The target was a DUF3630 domain-containing protein from Pseudoalteromonas, possibly a single domain of it: MKFNHIYQDVIVNEVKLKRAGSEFQVFVTFQTQSETLHVVLNGVREIDNISDLLEAKQLWLEYSESDQAEYGKFTLGISHESYTEICFDSLG

The starting binder was a nanobody (VHH), numbered here sequentially along the chain rather than by an antibody scheme: QVQLVESGGGMVQPGGSLRLSCAASGFILYGSSMHWVRRAPGKGPEWVSTILRYVTATSYADSVEGRFTISRDNAKNTLYLQMNSLKPEDTALYYCAKRDEDTGRPGLAYWGQGTQVTVSS

The site spanned several target strands and their neighboring loops. The binder's CDR2 lay over target Asn4, Ile6, Trp60 and Glu62, while binder His35 and Trp47 met target Tyr83. CDR3 reached target Thr75, Glu85, Cys87 and the loop carrying Ser66, Glu70 and Tyr71. All structures and outcomes here were computed rather than measured, and real binding may differ.

## Variant 1: position 101

The mutation p.Glu101Asp shortened a CDR3 side chain that only grazed target Ser64 and Ser66. The calculation was indifferent, and the starting design remained the baseline. Asp101 made a backbone hydrogen bond to target Ser64, while binder Ser59 slipped off target Ile6. Keeping the charge at a peripheral position probably changed little.

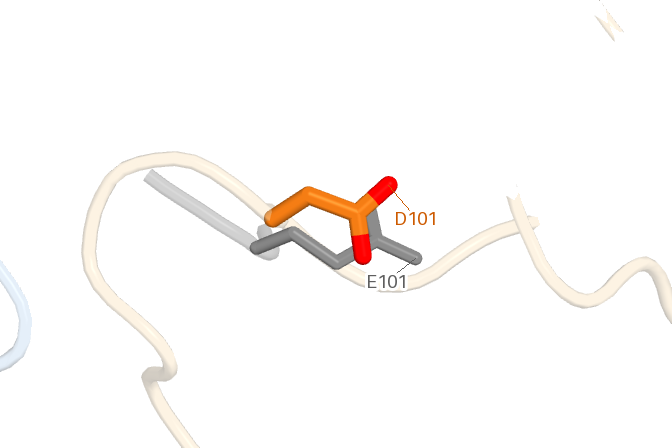
Close-up of p.Glu101Asp, with the old side chain gray and the new one orange; target residues, blue in these close-ups, were too distant to draw here. In every panel, a dashed line is a polar contact in that particular model; the text follows the consensus of the predictions, so the two can differ.

## Variant 2: position 55

In CDR2, p.Val55Thr swapped a methyl for a hydroxyl on a residue resting against target Asn4. This variant was favored and became the baseline. Thr55 kept that contact, and binder Thr50 and Ser59 settled against target Trp60 and Gln58, respectively. A less hydrophobic residue may have been a better neighbor for the polar asparagine.

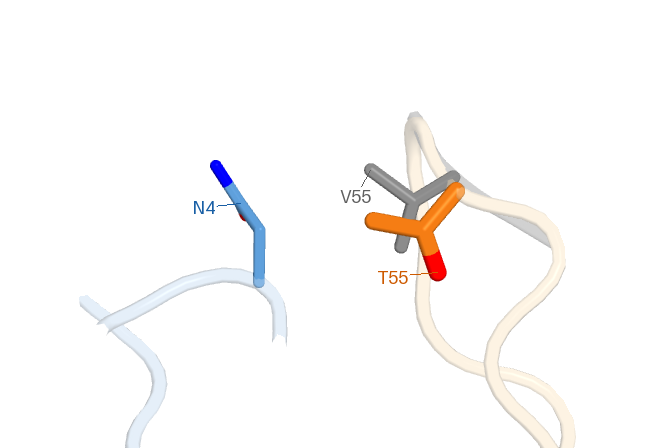
The p.Val55Thr mutation beside target Asn4.

## Variant 3: position 35

His35 in CDR1 leaned on target Tyr83, and p.Thr-free aliphatic chemistry came with p.His35Ile, which replaced its ring with a branched chain. The calculation disfavored the change, and it was dropped. No reliable pose emerged, so new contacts could not be read. Isoleucine was plausibly a poor substitute for a flat, polar ring next to the tyrosine.

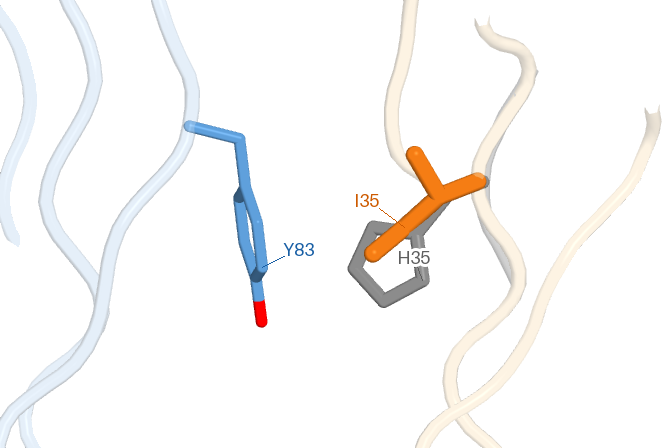
The p.His35Ile mutation with target Tyr83.

## Variant 4: positions 50 and 105

The pair p.Thr50Val/p.Arg105Tyr altered a CDR2 residue touching target Trp60 and a CDR3 residue lying against target Tyr71. It came out about level with the baseline and was not kept. Both new side chains retained those partners. Binder Arg99 gained contact with target Thr75, but binder Leu52 and Ser59 lost touch with target Glu62 and Gln58. Packing against the target tyrosine apparently did not require a positive charge.

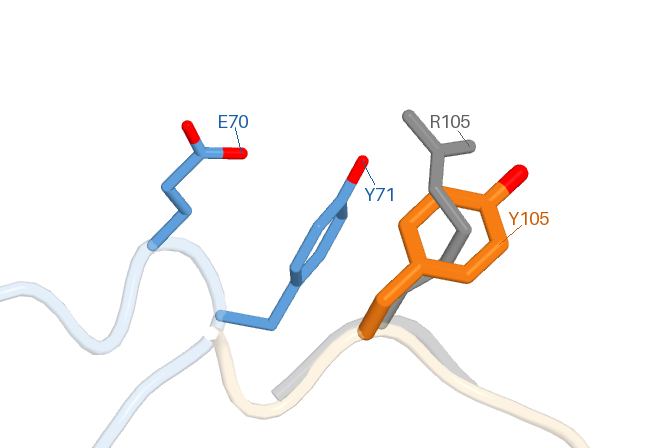
The p.Arg105Tyr mutation with target Glu70 and Tyr71.

## Variant 5: positions 53 and 106

Before p.Arg53Leu/p.Pro106Lys, binder Arg53 formed a salt bridge with target Glu62 and a hydrogen bond to the target Tyr63 backbone, while binder Pro106 sat against target Tyr71, Glu85 and Cys87. The variant was neither favored nor disfavored, so the baseline stood. Leu53 rested on target Glu62, and Lys106 lay along target Glu85 and paired with target Asp48. One salt bridge may have compensated for the loss of another.

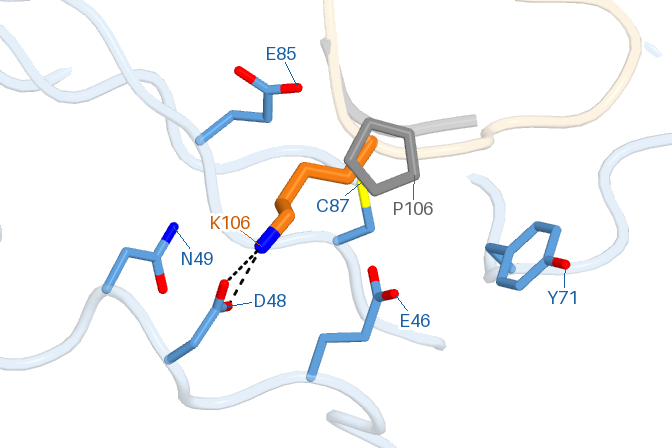
The p.Pro106Lys mutation among target residues including Asp48, Tyr71, Glu85 and Cys87.

## Variant 6: positions 99 and 105

Two CDR3 arginines were replaced in p.Arg99Ile/p.Arg105Ile. Arg99 had hydrogen-bonded to target Thr75 and formed a salt bridge with target Glu85, and Arg105 had touched target Tyr71. Disfavored by the calculation, the pair was discarded. The binder could not be placed with confidence. Isoleucine could supply neither polar interaction of Arg99, a likely cost, though the two mutations were not separated.

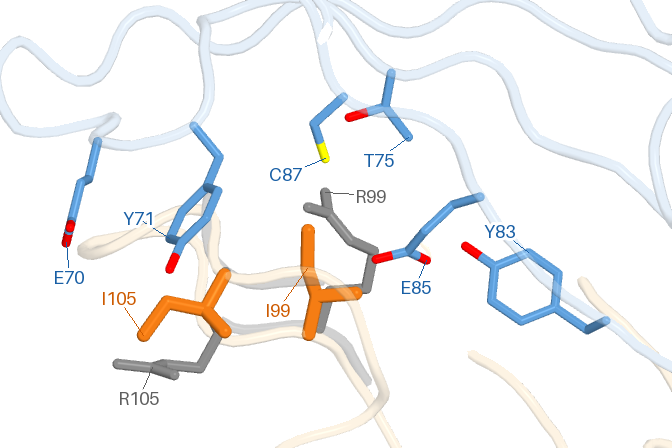
The p.Arg99Ile/p.Arg105Ile pair with target residues including Tyr71, Thr75 and Glu85.

## Variant 7: positions 57 and 59

With p.Ala57Asp/p.Ser59Asp, two carboxylates entered CDR2, where Ala57 had touched target Ile6 and Ser59 had touched target Ile6 and Gln58. The calculation favored the pair, and both were carried forward. Asp57 stayed against target Ile6 and hydrogen-bonded to its backbone, while Asp59 kept target Gln58 and bonded to target Ser79.

Elsewhere, binder Leu52, Arg99 and Thr103 gained contacts with target His5, Thr75 and Tyr71, respectively, and binder Thr50 left target Trp60. The added hydrogen bonds probably anchored CDR2 better, although neither mutation could be credited alone.

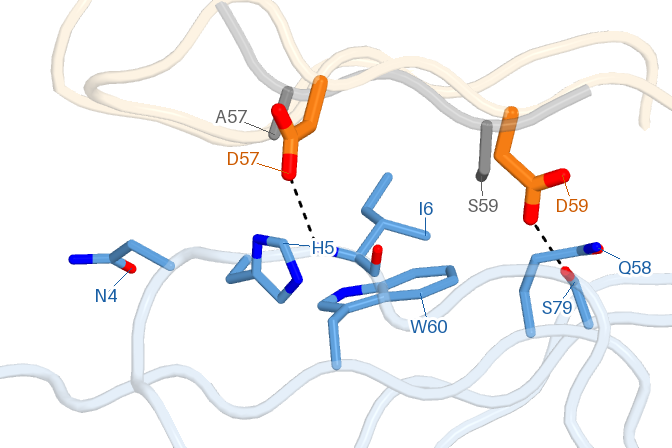
The p.Ala57Asp/p.Ser59Asp pair with target residues including His5, Ile6, Gln58 and Ser79.

## Variant 8: positions 57 and 105

Next, p.Asp57Phe/p.Arg105Trp put aromatic rings in place of the aspartate bonded to the target Ile6 backbone and the arginine against target Tyr71. This was strongly disfavored, leaving the baseline unchanged. The prediction gave no dependable pose. Phenylalanine could not accept the backbone hydrogen bond, and either bulky ring may have crowded the interface.

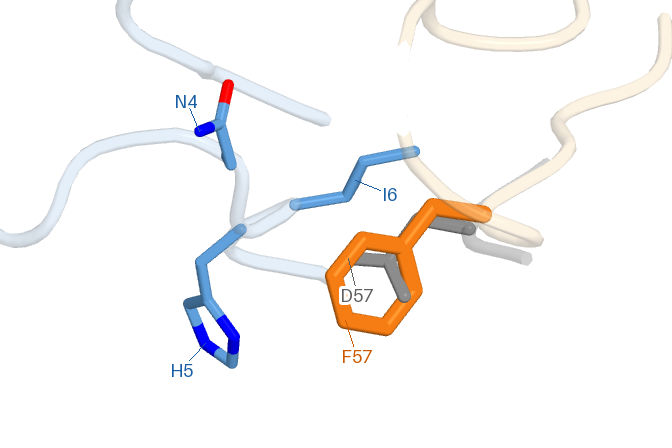
The p.Asp57Phe mutation with target Asn4, His5 and Ile6.

## Variant 9: positions 31 and 56

The mutations p.Gly31Asp/p.Thr56Asp changed a CDR1 and a CDR2 residue, neither in consistent contact with the target. The variant was favored and became the baseline. Neither aspartate found a steady partner, but binder Thr55 gained a hydrogen bond to the target Asn4 backbone, and binder Leu52 lost contact with target Glu62. The contacts did not clearly explain the gain; an indirect effect on loop shape was possible.

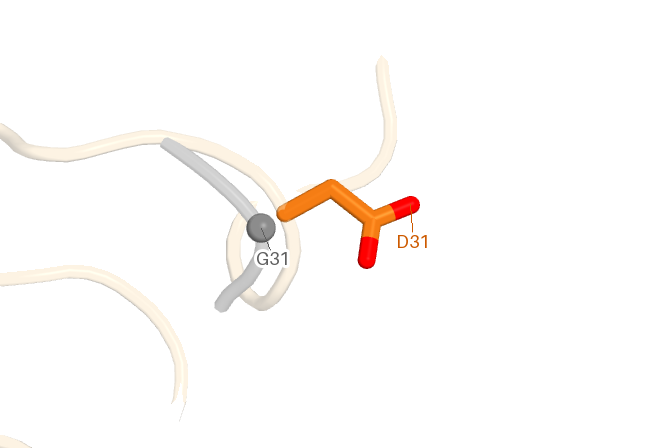
The p.Gly31Asp mutation, with no target residue near enough to draw.

## Variant 10: positions 57 and 59

The reversion p.Asp57Ala/p.Asp59Ser restored two starting residues. By then binder Asp57 was hydrogen-bonded to target His5 and the Ile6 backbone, and binder Asp59 touched target Gln58 and bonded to target Ser79. The calculation disfavored going back, so both aspartates stayed. Ala57 and Ser59 merely rested on target Ile6. Losing the hydrogen bonds probably outweighed a new backbone bond between binder Asp102 and target Ala69.

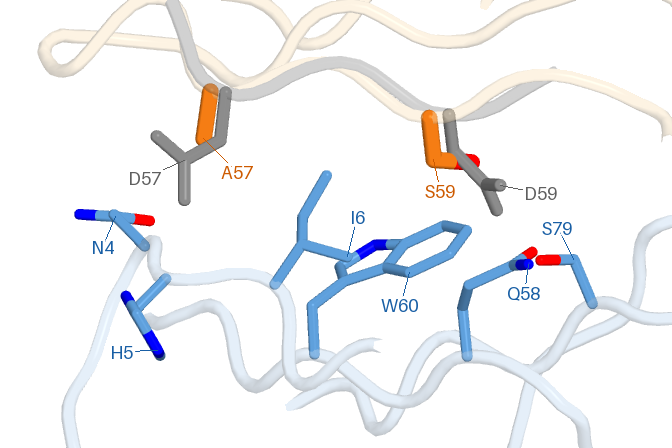
The p.Asp57Ala/p.Asp59Ser pair with target residues including His5, Ile6, Gln58 and Ser79.

## Variant 11: positions 53 and 99

In p.Arg53Asn/p.Arg99Asn, short neutral amides replaced the arginines paired with target Glu62 and Glu85; Arg99 had also bonded to target Thr75. The variant was heavily disfavored and set aside. No convincing complex was predicted. Removing two positive partners from this acidic surface was the likely cause. Arg53 had been replaced without net cost in variant 5, which cast suspicion on Arg99, though that variant had also added a lysine.

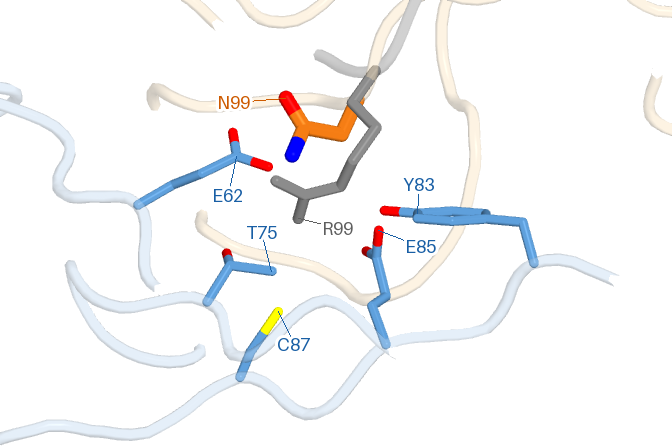
The p.Arg99Asn mutation with target residues including Glu62, Thr75 and Glu85.

## Variant 12: positions 101 and 107

The CDR3 pair p.Glu101Lys/p.Gly107Met reversed a negative charge near target Glu62 and added a side chain to a glycine whose backbone bonded to target Glu85. The calculation disfavored it by a wide margin, and neither mutation was kept. Lys101 touched target Ser66 and made a backbone hydrogen bond to it, but Met107 only brushed target Glu85.

Binder Arg99 also stopped packing against that glutamate, and binder Asp102 and Thr103 lost their backbone bonds to target Ser66 and Glu70. The methionine may have displaced the loop, although the lysine could have contributed.

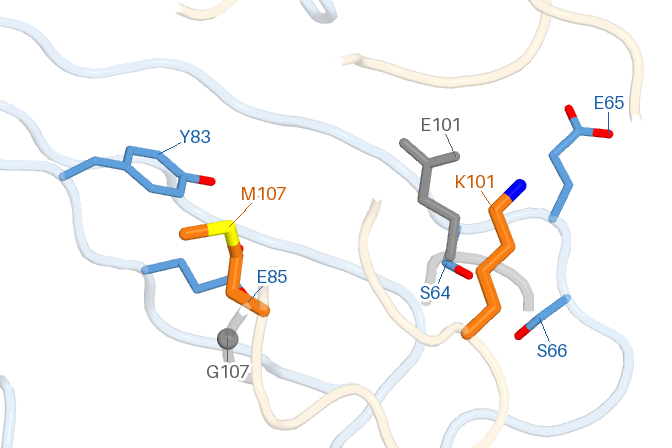
The p.Glu101Lys/p.Gly107Met pair with target residues including Ser66, Tyr83 and Glu85.

## Variant 13: position 52

Binder Leu52 nestled among target Asn4, Ile6 and Trp60, and p.Leu52Asn made it polar at a similar size. This single change was strongly disfavored and was dropped. It left no trustworthy pose. An amide would probably have had to shed water against the hydrophobic isoleucine and tryptophan with little in return.

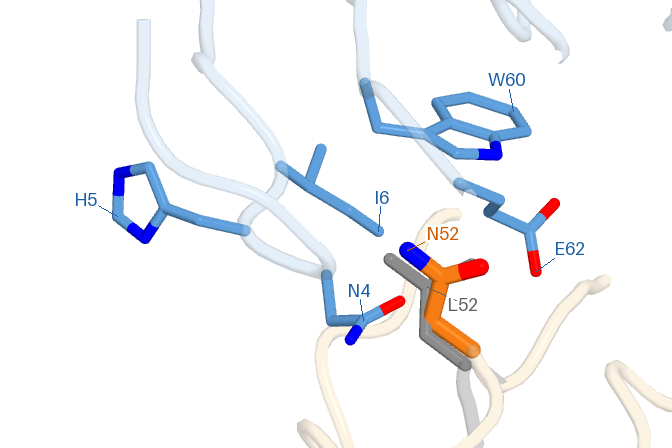
The p.Leu52Asn variant laid onto the baseline pose, with target residues including Asn4, Ile6 and Trp60.

## Variant 14: positions 52 and 59

The pair p.Leu52Val/p.Asp59Ser trimmed the leucine against target Asn4, Ile6 and Trp60 and removed the carboxylate beside target Gln58 and Ser79. Favored by the calculation, it became the baseline. Val52 kept the leucine's partners, and Ser59 kept the aspartate's, including the hydrogen bond to target Ser79.

Binder Thr50 regained target Trp60, while in the binder framework Trp47 reached target Glu81 and Glu65 formed a salt bridge with target Lys57. Smaller side chains may have let this face sit closer, but their separate contributions were unresolved.

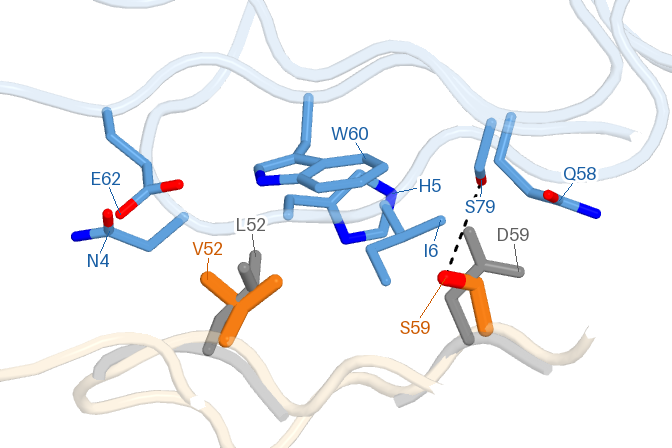
The p.Leu52Val/p.Asp59Ser pair with target residues including Asn4, Ile6, Gln58, Trp60 and Ser79.

## Variant 15: positions 55 and 103

Two threonines were pared back in p.Thr55Gly/p.Thr103Ser. Binder Thr55 had touched target Asn4 and bonded to its backbone, and binder Thr103 had paired backbone to backbone with target Glu70 and Tyr71. The outcome was essentially unchanged, and the baseline was retained. Gly55 had no lasting contact, Ser103 kept only the bond to target Glu70, and binder Arg53 lost its salt bridge. New contacts from binder Tyr54 and Asp57 to target Asn4 and His5 may have offset these losses.

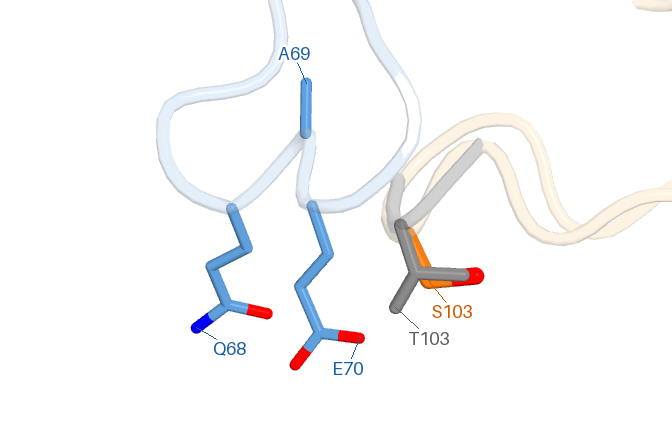
The p.Thr103Ser mutation with target Gln68, Ala69 and Glu70.

## Variant 16: positions 52 and 102

With p.Val52Arg/p.Asp102Asn, a long charged side chain replaced the valine against target Asn4, Ile6 and Trp60, and an amide replaced the aspartate whose backbone bonded to target Ser66. The calculation strongly disfavored the variant, and it was not adopted. The binder had no well-defined placement. Arginine probably fitted the hydrophobic patch poorly, as asparagine seemed to, though a cost at position 102 could not be excluded.

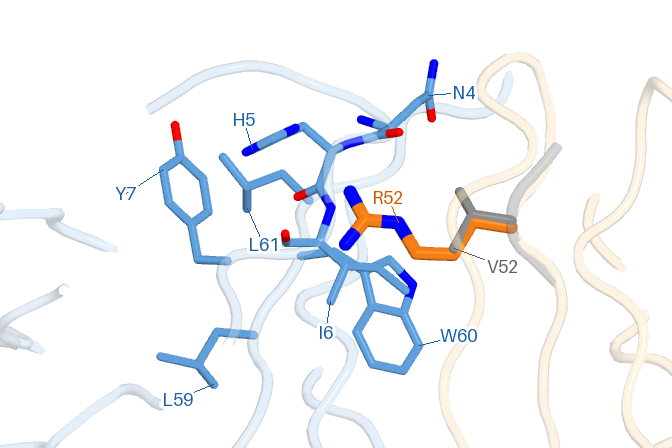
The p.Val52Arg mutation, with the variant laid onto the baseline pose, among target residues including Asn4, Ile6 and Trp60.

## The resulting design

Variant 14 was the best overall and was strongly favored over the start, with a confidently predicted interface. It carried p.Gly31Asp/p.Leu52Val/p.Val55Thr/p.Thr56Asp/p.Ala57Asp, position 59 having returned to serine.

Its sequence was: QVQLVESGGGMVQPGGSLRLSCAASGFILYDSSMHWVRRAPGKGPEWVSTIVRYTDDTSYADSVEGRFTISRDNAKNTLYLQMNSLKPEDTALYYCAKRDEDTGRPGLAYWGQGTQVTVSS

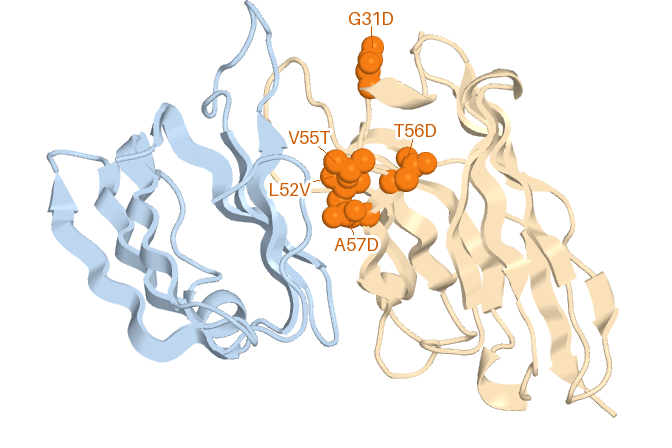
The whole final complex, with the target pale blue, the binder pale orange and side chains that differ from the start as orange spheres.

## What the predictions favored

In CDR2, the predictions favored a compact hydrophobic residue at 52 against target Ile6 and Trp60, with polar residues nearby. These included threonine rather than valine at 55, and an aspartate at 57 able to bond to target His5 and the Ile6 backbone. Either serine or aspartate at 59 could reach target Ser79. Aspartates at 31 and 56 helped as a pair, without steady contacts of their own.

Elsewhere, the favored binders kept His35 and the unvaried Trp47 against target Tyr83, Arg99 facing target Thr75 and Glu85, and Gly107 in a CDR3 that made most of its hydrogen bonds through backbone atoms. Binder positions 50, 53, 103, 105 and 106 each tolerated a substitution within a pair.

The clearest things to avoid were asparagine at 52 and isoleucine at 35. Paired mutations also argued, less directly, against a charge at 52, against bulky side chains at 57 and 107, and against giving up the arginine at 99.